A histidine stands out on one helix of the target, an SCP2 domain-containing protein from an Acidimicrobiia bacterium, where it is surrounded by mostly hydrophobic side chains. The binder is a nanobody, and both chains are numbered sequentially. Every structure and outcome here reflects how a predictive model sees the interface, and none comes from a laboratory measurement.

Target sequence: MVRFLSPEWVAAATDALQSAGVTTDGGPPLVIQQVVEHPDGIRSTYRIRLDADGAEALGGFSGDATVVYRQSYEVASGIAGGELDAHVEFLMGRVVVSGDTKALVGHRAALERLSTALTGLREITDF

Starting binder: EVQLVESGGGLVQPGGSLRLSCAASGRDIDEYNFGWFRQAPGKGRELVASISSDGVTKYYPDSVEGRFTISRDNAKRMVYLQMNSLRAEDTAVYYCAAWLGGGSFVGQAYWGQGTQVTVSS

The binder initially lays CDR3 across target H87, F90 and L91, while its framework residues F37 and W111 also meet L91. All swaps are in the binder. Each mutant is made from and compared with the reference, the best design so far.

## Mutant 1: A97K

A97K, at the base of CDR3, is predicted to impair binding severely. The alanine rests against target L91, whereas the lysine only grazes target H87. The binder shifts, and its F37 leaves target V88, L91 and M92. A long, charged side chain probably fits poorly against this hydrophobic patch.

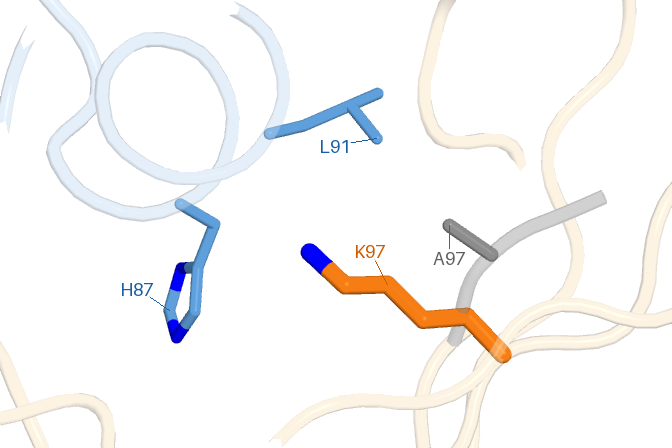
A97K near target H87 and L91, with the old side chain gray, the new one orange and target residues blue. Only one of the repeated predictions is pictured each time, with dashes for its possible hydrogen bonds; the text goes by what most predictions agree on, which may be fewer bonds.

## Mutant 2: Y110F

Y110F, late in CDR3, is expected to leave affinity about unchanged, and is not kept. The tyrosine only brushes target L91 and the phenylalanine finds no lasting contact, so the hydroxyl seems to matter little.

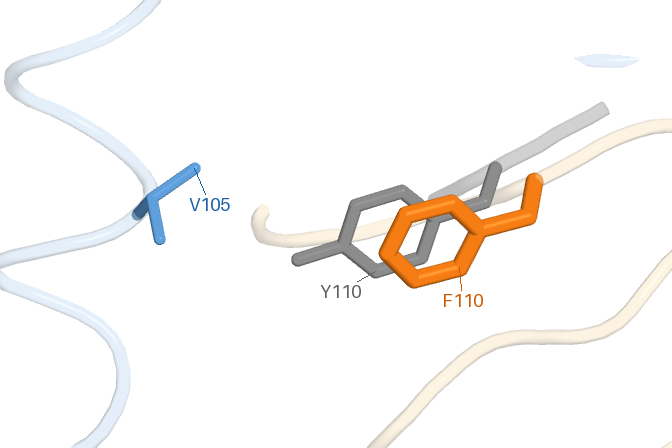
Y110F with target V105.

## Mutant 3: W99Q

The CDR3 swap W99Q is computed to be strongly unfavorable. Tryptophan covers target H87, V88 and L91, while glutamine keeps only H87 and L91. The pose moves, and binder G103 loses its backbone hydrogen bond to target A86. The broad ring likely supports the loop in a way a flexible amide cannot.

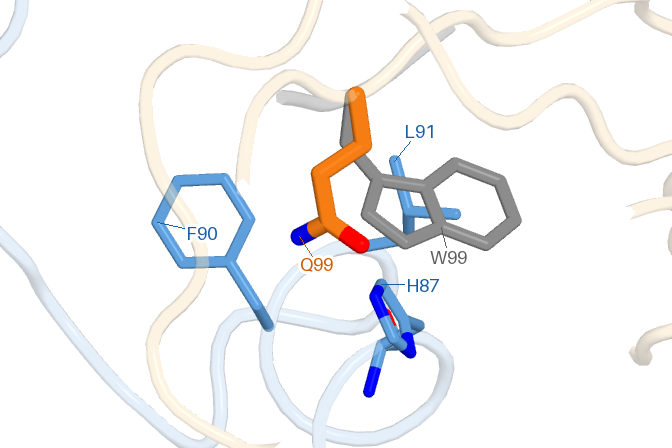
W99Q with target H87, F90 and L91, the old binder overlaid on the new pose.

## Mutant 4: G103Y

A large drop in affinity is expected for G103Y, in the middle of CDR3. The tyrosine leans on target H87, but the glycine's backbone hydrogen bond to target A86 disappears as the binder repositions. A side chain here may prevent the main chain from approaching closely.

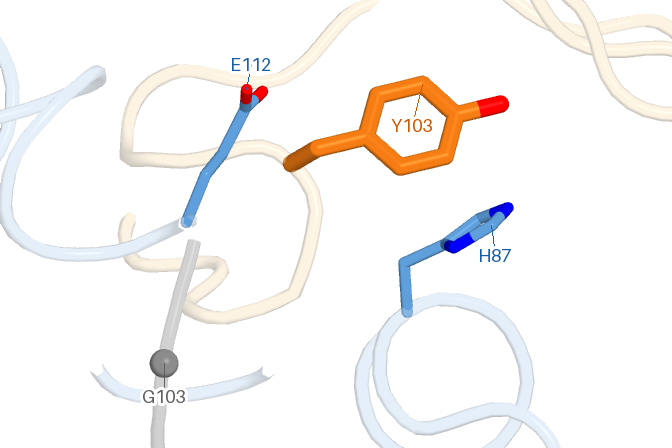
G103Y with target H87 and E112, the old binder overlaid on the new pose.

## Mutant 5: G102L

G102L, also in CDR3, is predicted to improve binding and becomes the reference. The glycine hardly meets the target, but leucine nestles against target L104, V105, R108 and L111, plausibly covering exposed nonpolar surface. In the shifted pose, binder W99 and G103 hydrogen-bond to target H87, although some packing on target V88 and L91 is lost.

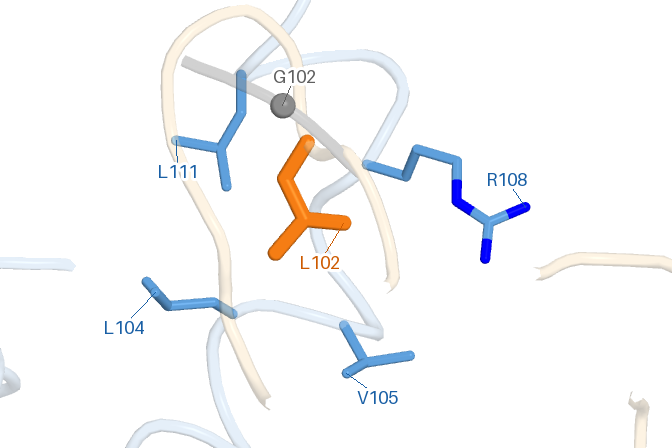
G102L with target L104, V105, R108 and L111, the old binder overlaid on the new pose.

## Mutant 6: V106L and G107P

Together, the CDR3 swaps V106L and G107P are computed to be highly unfavorable. Residue 106 trades its backbone hydrogen bond to target Y69 for one to H87, and packs on target R108 instead of H87 and F90. Proline reaches target F90 and L104 but loses the glycine's backbone bond to target T101. The loop appears to be reseated, and neither swap can be blamed alone.

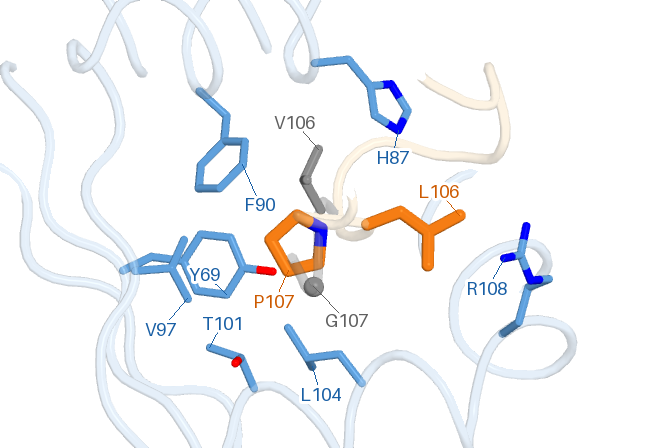
V106L and G107P with target Y69, H87, F90, T101, L104 and R108.

## Mutant 7: G103T

G103T is predicted to impair binding sharply. The reference glycine bonds to target H87 through its backbone, whereas the mutant cannot be placed reliably, so its contacts are unknown. Taken with G103Y, this suggests that the CDR3 turn needs glycine's small size or conformational freedom.

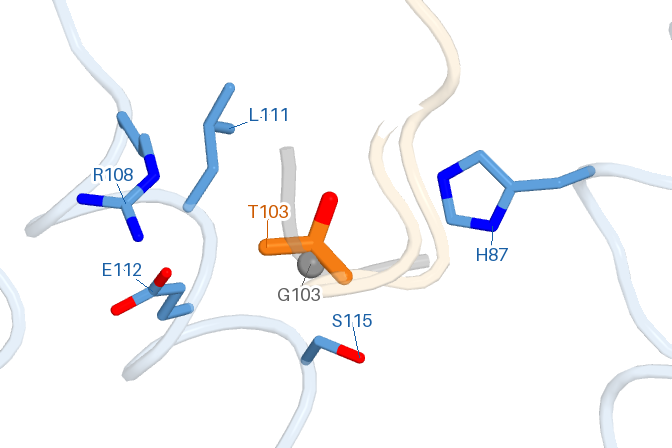
G103T with target H87, R108, L111, E112 and S115.

## Mutant 8: A109I

A109I, toward the end of CDR3, is expected to reduce affinity greatly. Alanine sits against target F90, but isoleucine lies on target H87, and binder W99 loses its hydrogen bond to that histidine. The branched side chain is probably too bulky for the alanine's place.

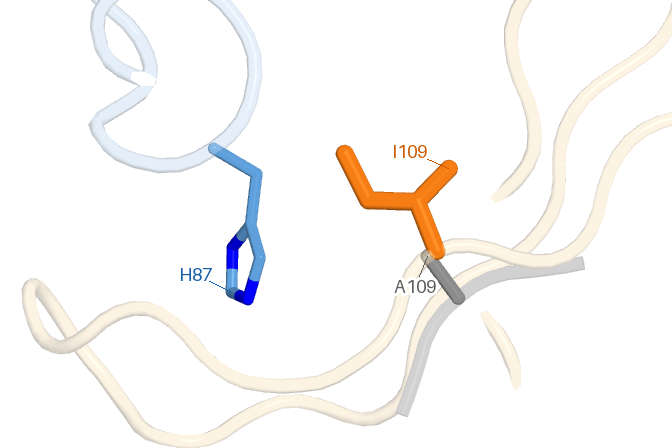
A109I with target H87, the old binder overlaid on the new pose.

## Mutant 9: G101R and Q108I

The CDR3 pair G101R and Q108I is computed to be favorable, and both swaps enter the reference. Each replaces a residue in only faint contact. The arginine makes a backbone hydrogen bond to target R108, and the isoleucine packs against target T101 and V105, whose methyl groups should suit it. Binder V106 also gains target Y69 and A86 as packing partners. The credit cannot be divided between the swaps.

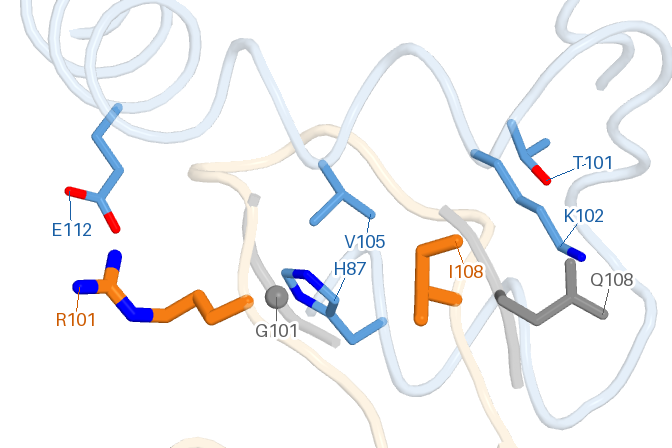
G101R and Q108I with target H87, T101, K102, V105 and E112.

## Mutant 10: V106P

Affinity is expected to be enhanced by V106P in CDR3, which is carried forward. Like valine, proline packs among target Y69, A86, H87 and F90 and keeps the backbone hydrogen bond to Y69, while binder S104 loses a bond to target S115. The contacts do not explain the gain, though the ring may hold the loop in a suitable shape.

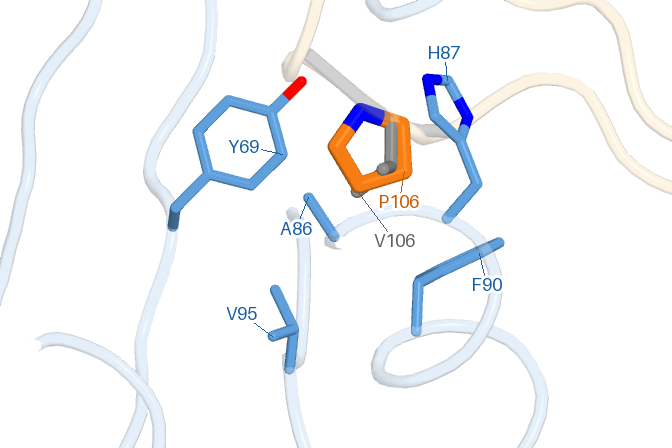
V106P with target Y69, A86, H87, F90 and V95.

## Mutant 11: G107K

G107K is predicted to impair binding heavily. This CDR3 glycine skims target F90, V97 and T101, whereas lysine hydrogen-bonds to T101 and lies along target V105. However, binder W99 comes off target H87 and the framework contacts rearrange, suggesting that the added side chain disturbs the wider fit.

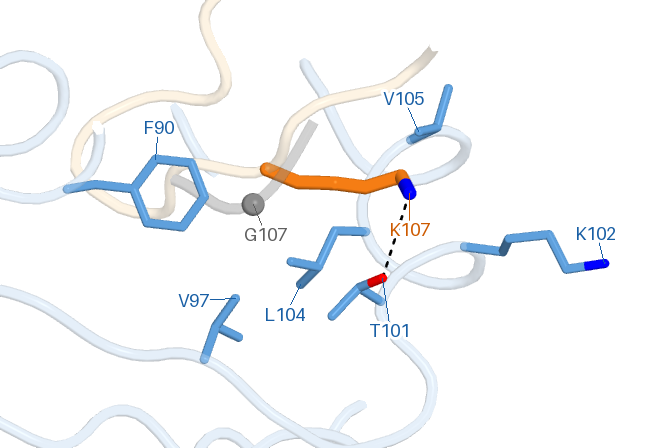
G107K with target F90, V97, T101 and V105.

## Mutant 12: E31L

In CDR1, E31L is computed to be roughly neutral, so the reference stands. The glutamate's salt bridge with target R108 gives way to a glancing contact. That charge pair may add little, as is common where water competes.

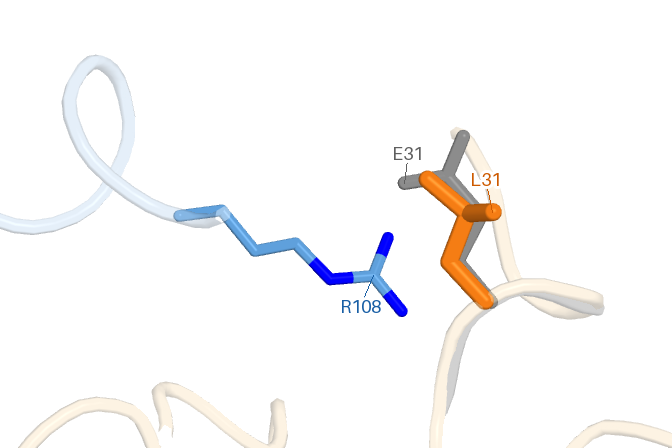
E31L with target R108.

## Mutant 13: A109I

Made in the current reference, A109I is expected to reduce affinity, plainly but less steeply than before. Isoleucine abandons the alanine's partners, target F90 and L91, for target T101, K102 and V105, and binder F37 loses target L91 and M92. Again the larger residue seems unable to fit where alanine does.

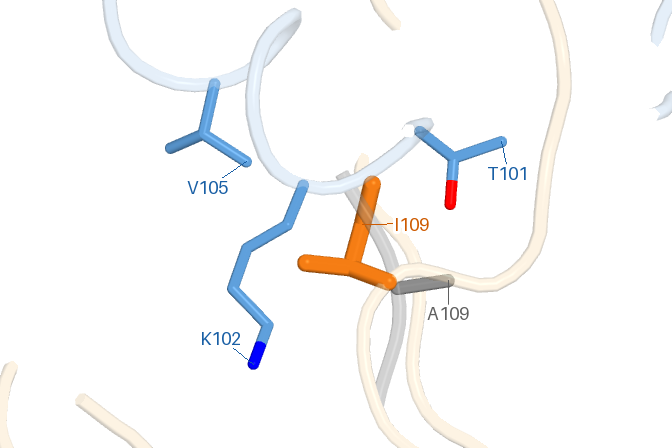
A109I with target T101, K102 and V105, the old binder overlaid on the new pose.

## Mutant 14: I108V

I108V is predicted to make little difference to binding and is not adopted. The shorter CDR3 side chain keeps target V105 but loses T101, while binder L102 regains V105. Either branched hydrophobic residue appears adequate.

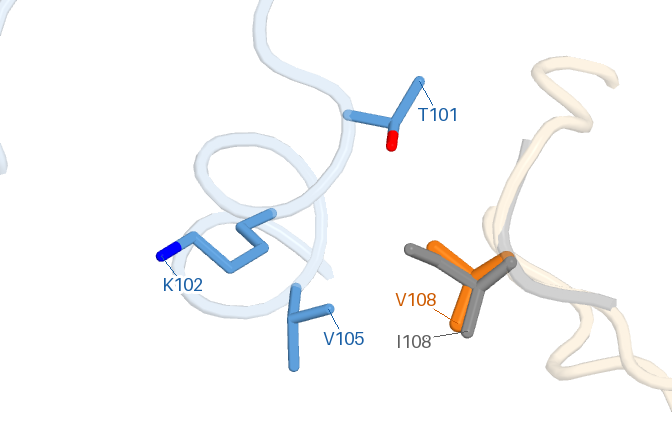
I108V with target T101, K102 and V105.

## Mutant 15: G107L

The swap G107L is computed to be very unfavorable. Leucine presses on target V97, T101 and L104, where glycine makes only light contact, but binder L100, L102 and I108 lose target V105, L104 and T101, respectively. Since charged and nonpolar replacements both fare badly, space or backbone geometry is the likely limit.

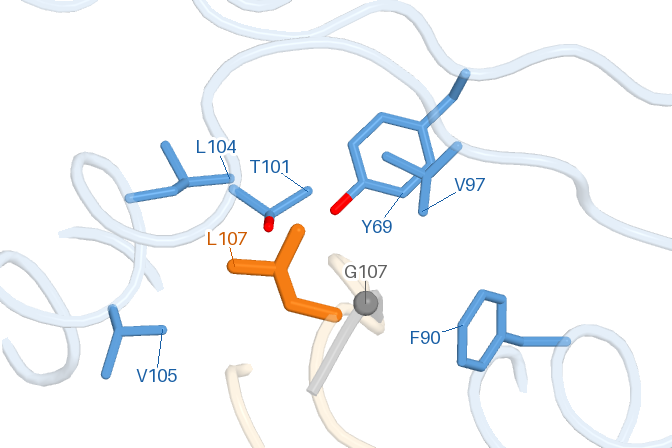
G107L with target F90, V97, T101, L104 and V105.

## Mutant 16: W99P and F105L

Combining W99P and F105L in CDR3 is predicted to impair binding drastically. In the reference, the tryptophan covers target H87 and L91, and the phenylalanine sits among target I32, Y69, L111 and L114. No dependable pose emerges for the mutant. Losing both aromatic rings plausibly removes much of the packing, but their separate effects are unknown.

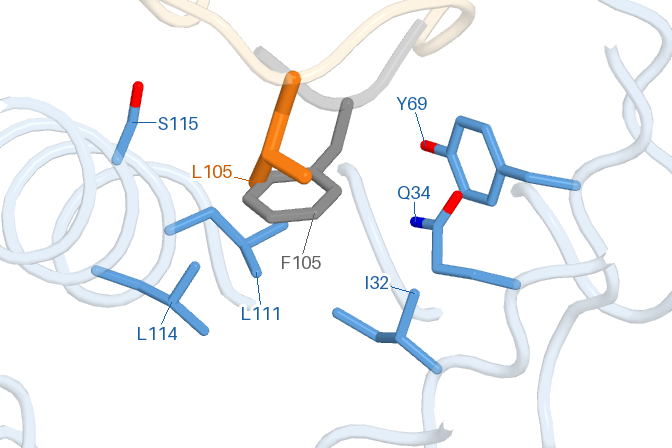
F105L with target I32, Q34, Y69, L111, L114 and S115.

## Mutant 17: E31D

No appreciable change in affinity is expected from E31D, and glutamate stays. Aspartate keeps the charge in CDR1 but scarcely reaches target R108, which again suggests a dispensable salt bridge.

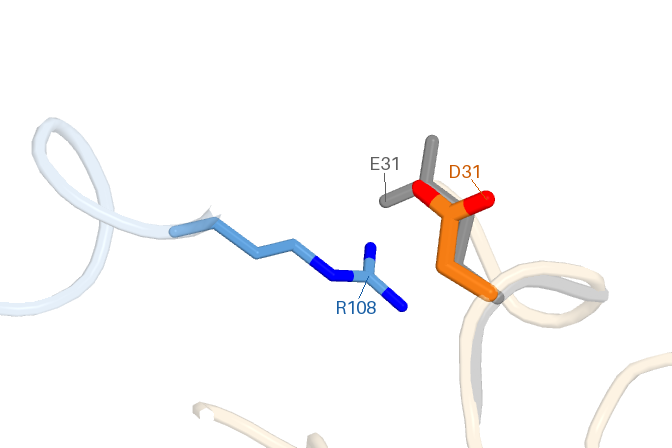
E31D with target R108.

## What the predictions favor

The best design is mutant 10, carrying G101R, G102L, V106P and Q108I. It is predicted to bind far better than the starting nanobody, with a confidently modelled interface.

Final binder: EVQLVESGGGLVQPGGSLRLSCAASGRDIDEYNFGWFRQAPGKGRELVASISSDGVTKYYPDSVEGRFTISRDNAKRMVYLQMNSLRAEDTAVYYCAAWLRLGSFPGIAYWGQGTQVTVSS

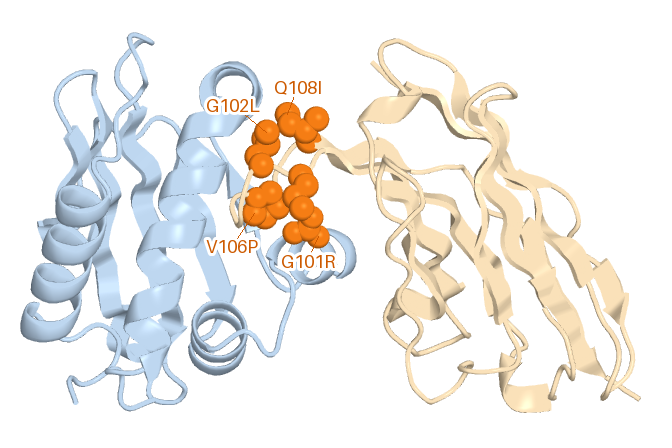
The final complex, with the target pale blue, the binder pale orange and the side chains that differ from the start as orange spheres.

The predictions favor a CDR3 that covers the target's hydrophobic surface while keeping its own backbone close. On the binder, this means a broad aromatic at 99 over target H87 and L91, leucine at 102 against target L104 and R108, proline at 106 beside target Y69 and F90, and isoleucine or valine at 108 on target V105. Binder F105 occupies the pocket around target I32 and L114, and binder R101 pairs with target D85 in the final model, though neither is tested alone. Framework F37 and W111 complete the cover over target L91.

The small residues seem equally important. The predictions favor retaining glycine at binder positions 103 and 107 and alanine at 97 and 109, whereas positions 31 and 110 tolerate the swaps tried. They disfavor removing the ring at 99, placing lysine against target L91, and adding bulk that gains local contacts by dislodging neighbors.